# Substitutions in a nanobody designed against Cas2

The target is the CRISPR-associated endoribonuclease Cas2 from Eubacteriales.

Target sequence: MESASYLLGEAAGRARSRQIFALIIYDIIDNKKRYRLSKLLAGYGDRVQRSAFEARLSQKKYAELLAKLPRFCGEEDSIRVYKIVGEGQIQTWGVNAGVMQEDVILI

Starting nanobody, numbered sequentially along its chain: QLQLVESGGGLVQAGGSLRLSCTASGSTLWEGWFRQGPGKEREFVASIIVGNGNTYYVDSVKGRFTISRDNAKNTLYLQMNSLKSEDTAVYYCAALADDRIIVELHWGKGTRVTVSS

Predicted starting complex, target first:
Amino acid sequence: MESASYLLGEAAGRARSRQIFALIIYDIIDNKKRYRLSKLLAGYGDRVQRSAFEARLSQKKYAELLAKLPRFCGEEDSIRVYKIVGEGQIQTWGVNAGVMQEDVILI
Amino acid sequence: QLQLVESGGGLVQAGGSLRLSCTASGSTLWEGWFRQGPGKEREFVASIIVGNGNTYYVDSVKGRFTISRDNAKNTLYLQMNSLKSEDTAVYYCAALADDRIIVELHWGKGTRVTVSS
């Protein structure tokens, strides 16, 4: 069994960091809309589950992301963003343990 | 917790105008309007970022609809001009609350707009 741990926010040893750790989870019914949302999220962070992304964002990028998410959320859909501040630890097991390599949107 | 109360819906002739209002009970980060026409999915119409005032519109309403807010009254507006029959829908106010733990979309109950030809 593969496992990994990493620290969040201030627990990651930074002094006065401006970064926000965000967990974005979603349940989007329409396949095309779900794919488009995942492509958007890939520009901000890493997929950690089929419908979940983690991101480390500046205040500006966090606000930008929040402004873009509601457009994807229809009546039967849900999107949740957990803004993590302060100290924390993540423990993982299985195939997605650890940090996934991020694809960056160049434009 | 966050309450959104819409008003301003009604019956209007094509080519006419209508202004919708939505009052929020607390601080918000993002506010917007969605609509649901007969037999259709709820669709995004327009939004505004509360902090900087930046707006965004779906193409079908650009130039006809204007989103704005009165910060003192914590009230969101949608000015709808040059209305068409395809604008007939229930219009929903939506917002992201200024919540430090969970940020999710909150909905109003909706206000009906009917555009007659």

All structures and binding outcomes here are computed predictions, and none comes from an assay.

## Mutant 1: L29F/I102V

Scored against the target, L29F/I102V shows essentially no change in predicted affinity. The starting nanobody cannot be placed reliably on Cas2, so the old contacts are unknown. The mutant can be placed, with its F29 against target helix residue L66 and its V102 against target strand residue Y82. Both pairings are hydrophobic, but plausible contacts do not guarantee a gain. The start remains the running best.

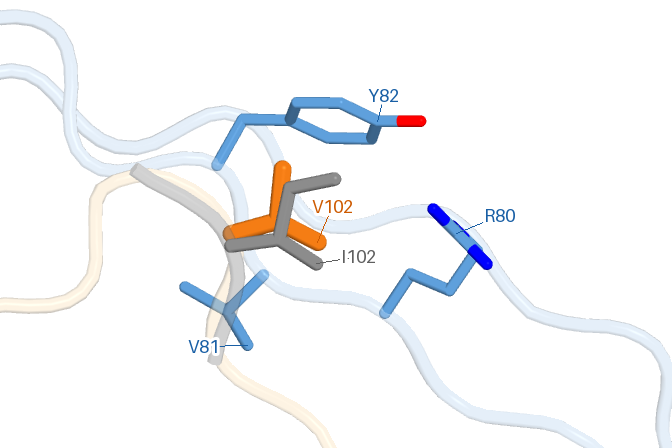
I102V beside target R80, V81 and Y82, with the old side chain gray, the new one orange and target residues blue. Throughout, dashed lines are the polar contacts of just the one model drawn; a bond that most other predictions lack is treated as absent in the text.

## Mutant 2: I101V/E104I/L105V

This mutant is predicted to bind less tightly than the running best. It shortens two aliphatic side chains in the binder's third binding loop, CDR3, and removes a negative charge. Neither design has a trustworthy placement, so contacts cannot say which change matters. All three are dropped.

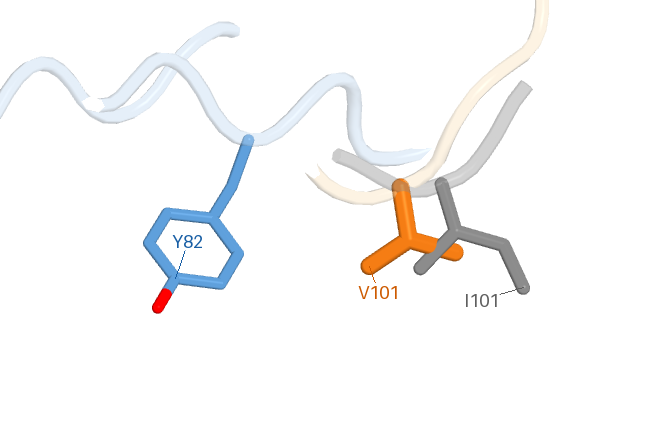
Binder substitution I101V, with target Y82.

## Mutant 3: W30Y/L96V

The binder bearing W30Y/L96V is expected to engage the target less tightly than the running best does. Each substitution keeps its chemical class, aromatic or aliphatic, while shrinking the side chain. Lost packing surface is a possible cause, though there are no dependable contacts to confirm it. Neither is kept.

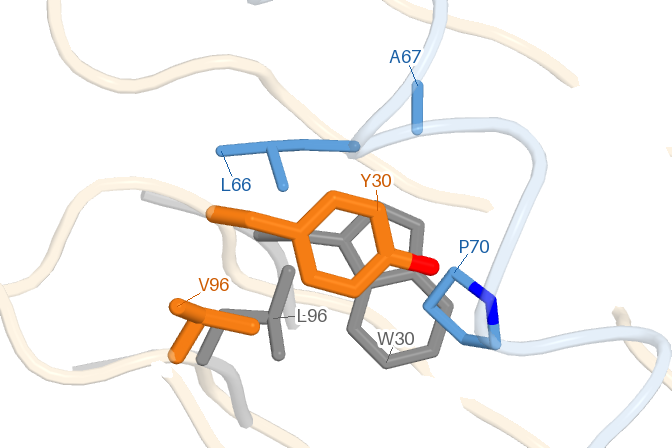
W30Y and L96V, with target L66, A67 and P70.

## Mutant 4: W30F/I49F/V103F

In the calculations, W30F/I49F/V103F is predicted to weaken binding, and it is set aside. Phenylalanine removes the hydrogen-bond donor in the side chain of binder W30 and adds bulk at positions 49 and 103. With the binding geometry uncertain, these effects cannot be separated.

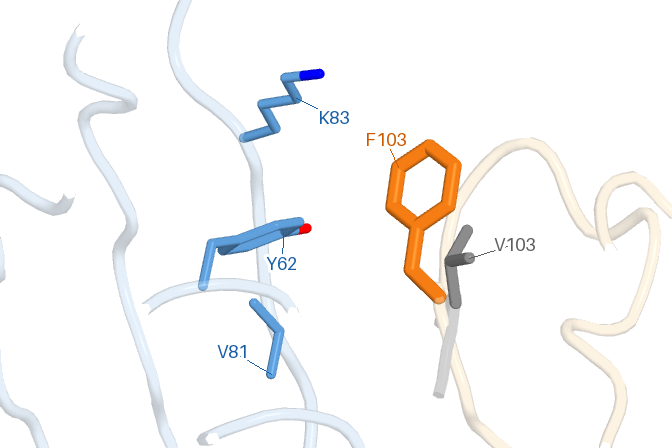
V103F with target Y62, V81 and K83, the old binder overlaid on the new pose.

## Mutant 5: I101N/I102V/E104D

For I101N/I102V/E104D, the computed result is a loss in affinity. Binder position 101 becomes polar, while 102 and 104 each lose a carbon. The modelled complex is too uncertain to explain the loss, and the start stays the running best.

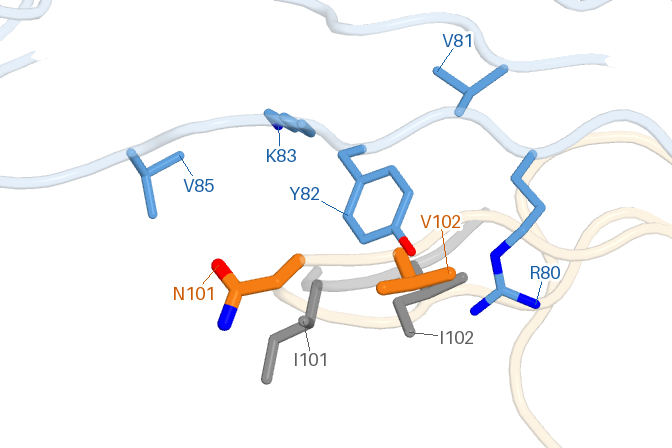
I101N and I102V, with target R80, V81, Y82, K83 and V85.

## Mutant 6: L29F/I102D/L105R

By prediction, this mutant may well bind less tightly than the running best. Charges replace hydrophobic side chains at binder positions 102 and 105. Burying a charge without a partner is costly, but without a reliable placement that explanation is conjecture. Nothing carries forward.

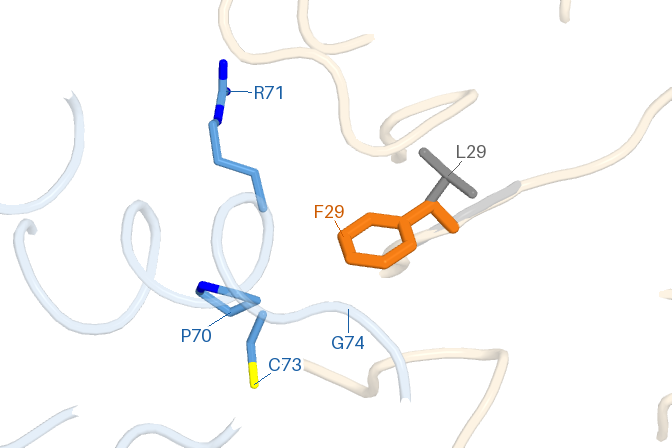
L29F with target P70, R71, C73 and G74, the old binder superimposed on the new pose.

## Mutant 7: I101N

The binder bearing I101N is modelled as holding the target less tightly than the running best does. Because the substitution stands alone, the loss belongs to it: in the starting background, a polar amide fares worse here than isoleucine. No trustworthy contacts show why, and I101 stays.

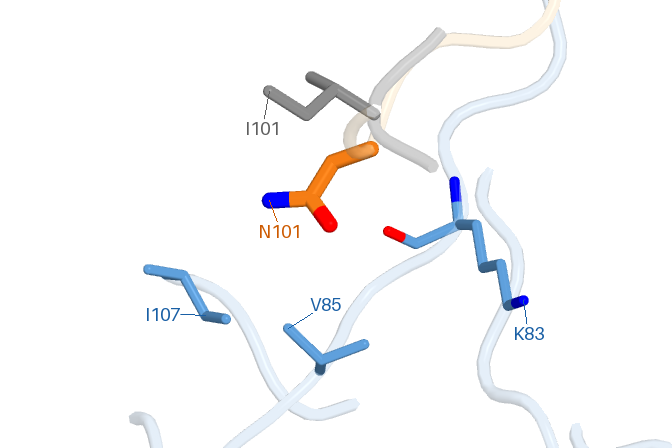
I101N, with target K83, V85 and I107.

## Mutant 8: R100E/I102V

R100E/I102V is predicted to leave binding about unchanged. The position of the nanobody on the target remains unresolved. The charge reversal at binder position 100 and the shorter side chain at 102 may both be tolerated, or their effects may cancel. The pair is not adopted.

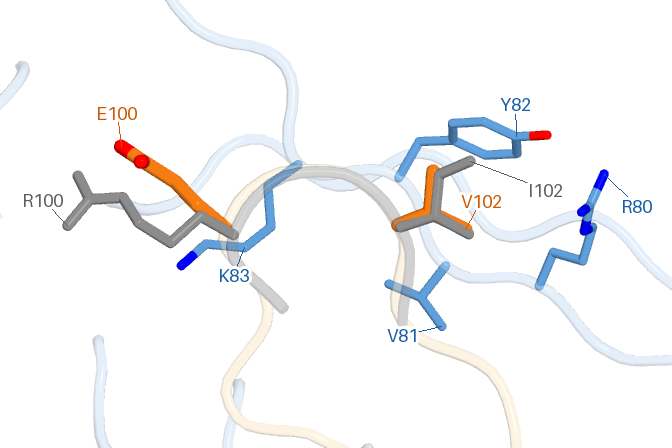
I102V and R100E, with target R80, V81, Y82 and K83.

## Mutant 9: V103W

Scored against the target, V103W gives a loss in predicted affinity. A small branched side chain becomes a large indole, so crowding is a reasonable guess. That would agree with mutant 4, which includes phenylalanine here, though neither complex is certain enough to show a clash. The binder keeps V103.

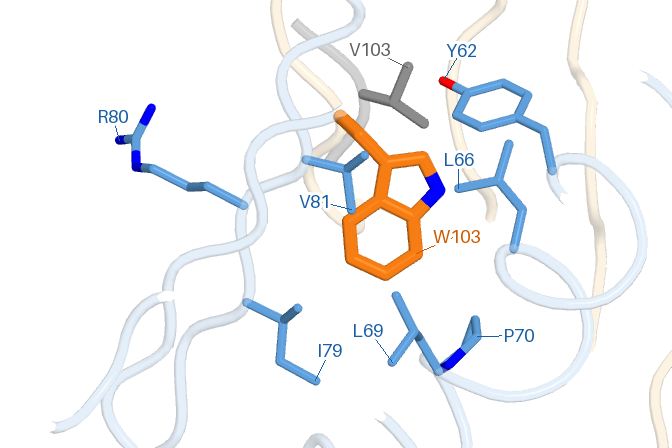
V103W, with target residues including Y62, L66, P70 and V81.

## Mutant 10: I102T

Taken alone, I102T is expected to bind less tightly than the running best, and it is dropped. Threonine keeps the branched shape but is smaller and carries a hydroxyl. Its contacts are unknown. However, mutant 1 puts this position against target Y82, whose ring may prefer a nonpolar neighbor.

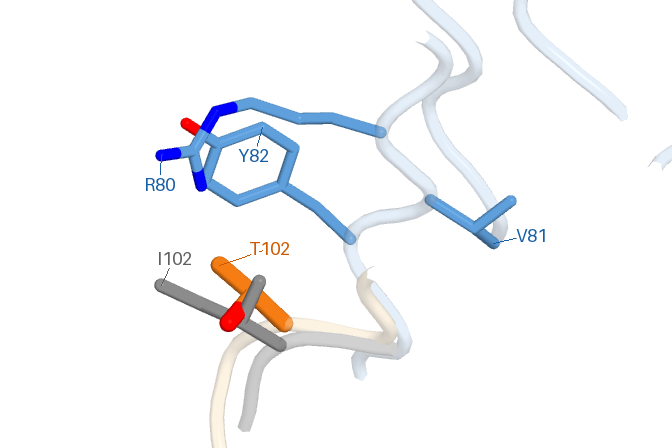
I102T, with target R80, V81 and Y82.

## Mutant 11: Y56F/I101L/L105F

The binder bearing Y56F/I101L/L105F has a weaker predicted hold on the target than the running best. The substitutions remove a hydroxyl, move a branch point and add a ring. All the new side chains are hydrophobic, so that property alone does not suffice. The uncertain placement singles out no cause, and the start remains the running best.

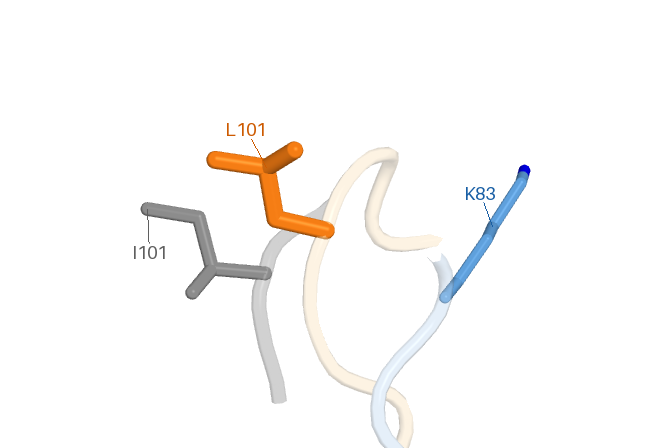
I101L, with target K83.

## Mutant 12: L96F

In the calculations, L96F weakens predicted binding, so the binder keeps L96. There are no reliable contacts to compare. Since the smaller valine also appears in a loss, in mutant 3, leucine may be about the size this position needs, although only phenylalanine is tested alone.

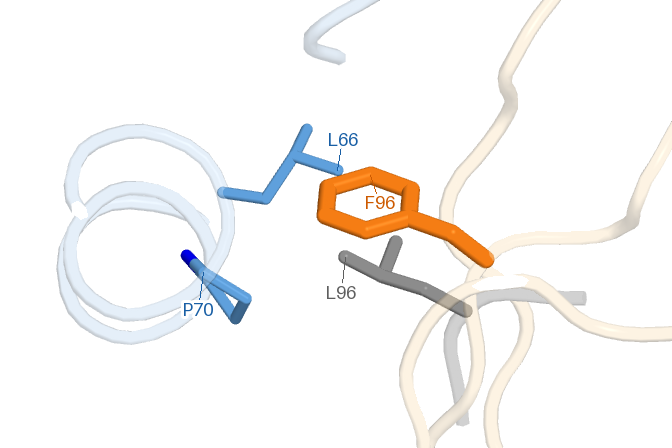
L96F, with target L66 and P70.

## Mutant 13: I101G

For I101G, the computed result is a large gain in affinity. The nanobody, previously hard to place, now takes a well-defined position in which the backbone of its G101 hydrogen-bonds to the backbone of target strand residue K83.

Such a bond needs no side chain. Removing the bulky isoleucine may let the loop bend or approach the strand in a way that asparagine, in this same background, does not. I101G is carried forward as the running best.

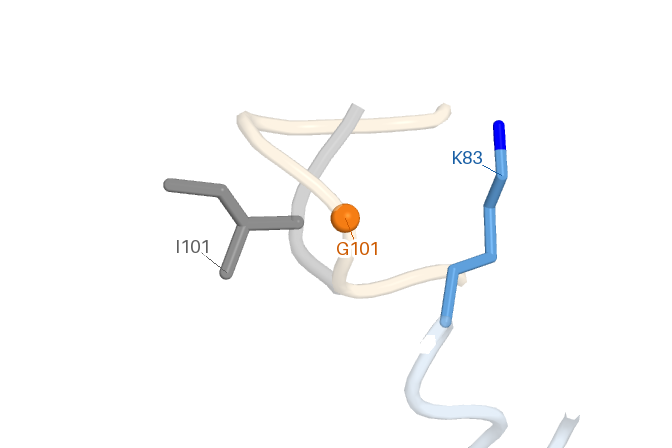
I101G, with target K83.

## Mutant 14: L29F

Added alone, L29F is predicted to make binding far weaker than in the running best. Binder L29 only grazes target L66, and with phenylalanine there the complex loses its defined arrangement. A light contact therefore need not mean there is room to fill. Mutant 1 includes F29 without a net loss, so the cost probably depends on the surrounding sequence. L29 stays.

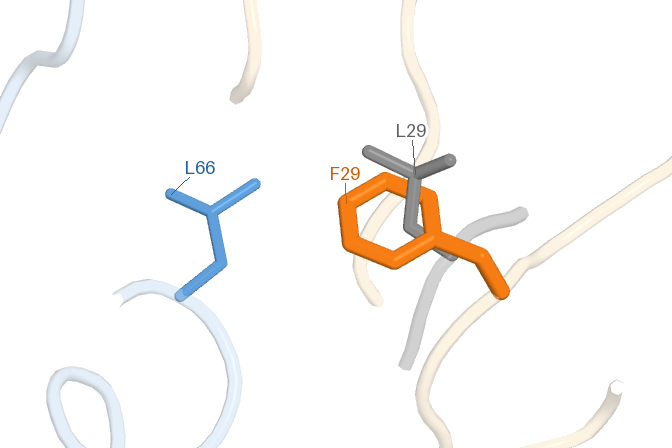
L29F, with target L66.

## Mutant 15: I49T/I102V

The binder bearing I49T/I102V is predicted to engage the target more tightly than the running best does. Binder I49 rests against target A67, whereas T49 only brushes it. Binder I102 lies against target R80 and Y82, whereas V102 keeps just Y82.

The lost contacts do not themselves explain a gain. Smaller side chains may let the rest of the interface settle better, but neither substitution can take the credit alone. Both join G101 in the running best.

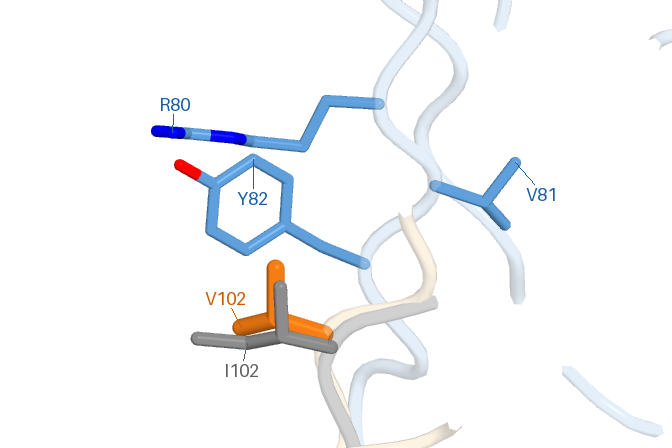
I102V, with target R80, V81 and Y82.

## Mutant 16: D98I/V102K

D98I/V102K is predicted to weaken binding greatly. In the running best, binder D98 forms a salt bridge with target K83, and binder V102 sits against target Y82. The mutant can no longer be placed with confidence. Isoleucine cannot make the salt bridge, and lysine brings a positive charge toward a target strand already carrying R80 and K83. Either could account for the loss, and both are discarded.

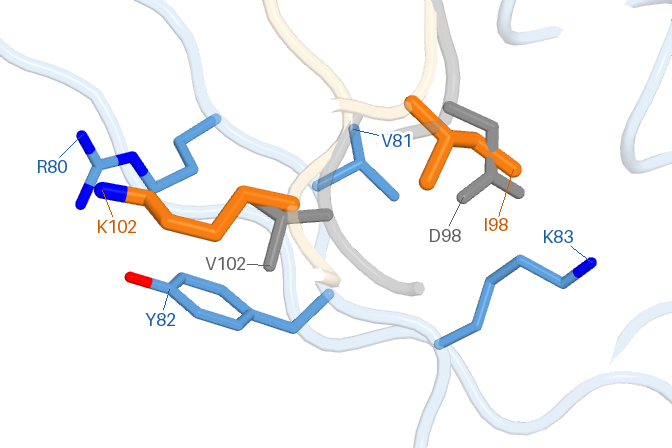
V102K and D98I with target R80, V81, Y82 and K83, the mutant overlaid on the earlier design's pose.

## Mutant 17: D98E/G101N/V103I

Scored against the target, D98E/G101N/V103I shows a gain in predicted affinity. Binder E98 preserves the salt bridge to target K83. Binder N101 keeps the backbone hydrogen bond to that lysine and also packs against it. At binder position 103, the backbone hydrogen bond to target V81 persists, while packing shifts from target L66 to target V81 and K83.

Closer packing along the strand may explain the gain, though no substitution is isolated. Asparagine at 101 is unfavorable in mutant 7, which suggests that its value depends on its neighbors. All three substitutions are kept.

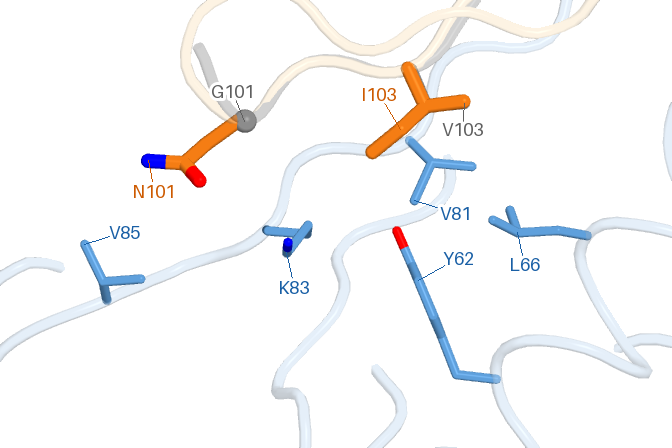
V103I and G101N, with target Y62, L66, V81, K83 and V85.

## The overall best design

Mutant 17 is the best of the series and is predicted to bind far better than the start, from which it differs by I49T/D98E/I101N/I102V/V103I.

Final sequence: QLQLVESGGGLVQAGGSLRLSCTASGSTLWEGWFRQGPGKEREFVASITVGNGNTYYVDSVKGRFTISRDNAKNTLYLQMNSLKSEDTAVYYCAALAEDRNVIELHWGKGTRVTVSS

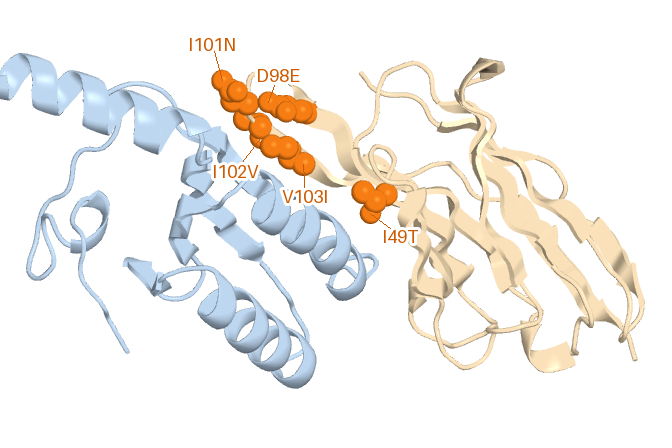
The whole final complex, with the target pale blue, the binder pale orange and side chains that differ from the start as orange spheres.

## What this target wants from a binder

The predictions favor a CDR3 that runs along the target strand from R80 to K83, with binder positions 101 and 103 making backbone hydrogen bonds to target K83 and V81. Glycine at 101 gives the only gain traced to a single substitution, and asparagine serves there in the final background. Position 102 suits a small nonpolar side chain against target Y82, and 103 suits valine or isoleucine.

Acidic side chains complement the target's positive charges. In the final model, binder E98, E104 and E41 form salt bridges with target K83, R80 and K33, respectively.

The helical surface around target P70 takes aromatic and aliphatic partners. Binder W30, F34, L96 and L105 all lie against that proline, and W30 also hydrogen-bonds to the backbone of target A67. Binder F44 and Y56 meet target R71, and binder R42 rests on target E75. Most of these roles are read from the model rather than tested singly.

The predictions argue against aromatic bulk at binder positions 96 and 103, and at 29 once the loop is seated. They also disfavor polar or charged residues at 102 and loss of the acids at 98 and 104, although the evidence on charge comes only from combined substitutions.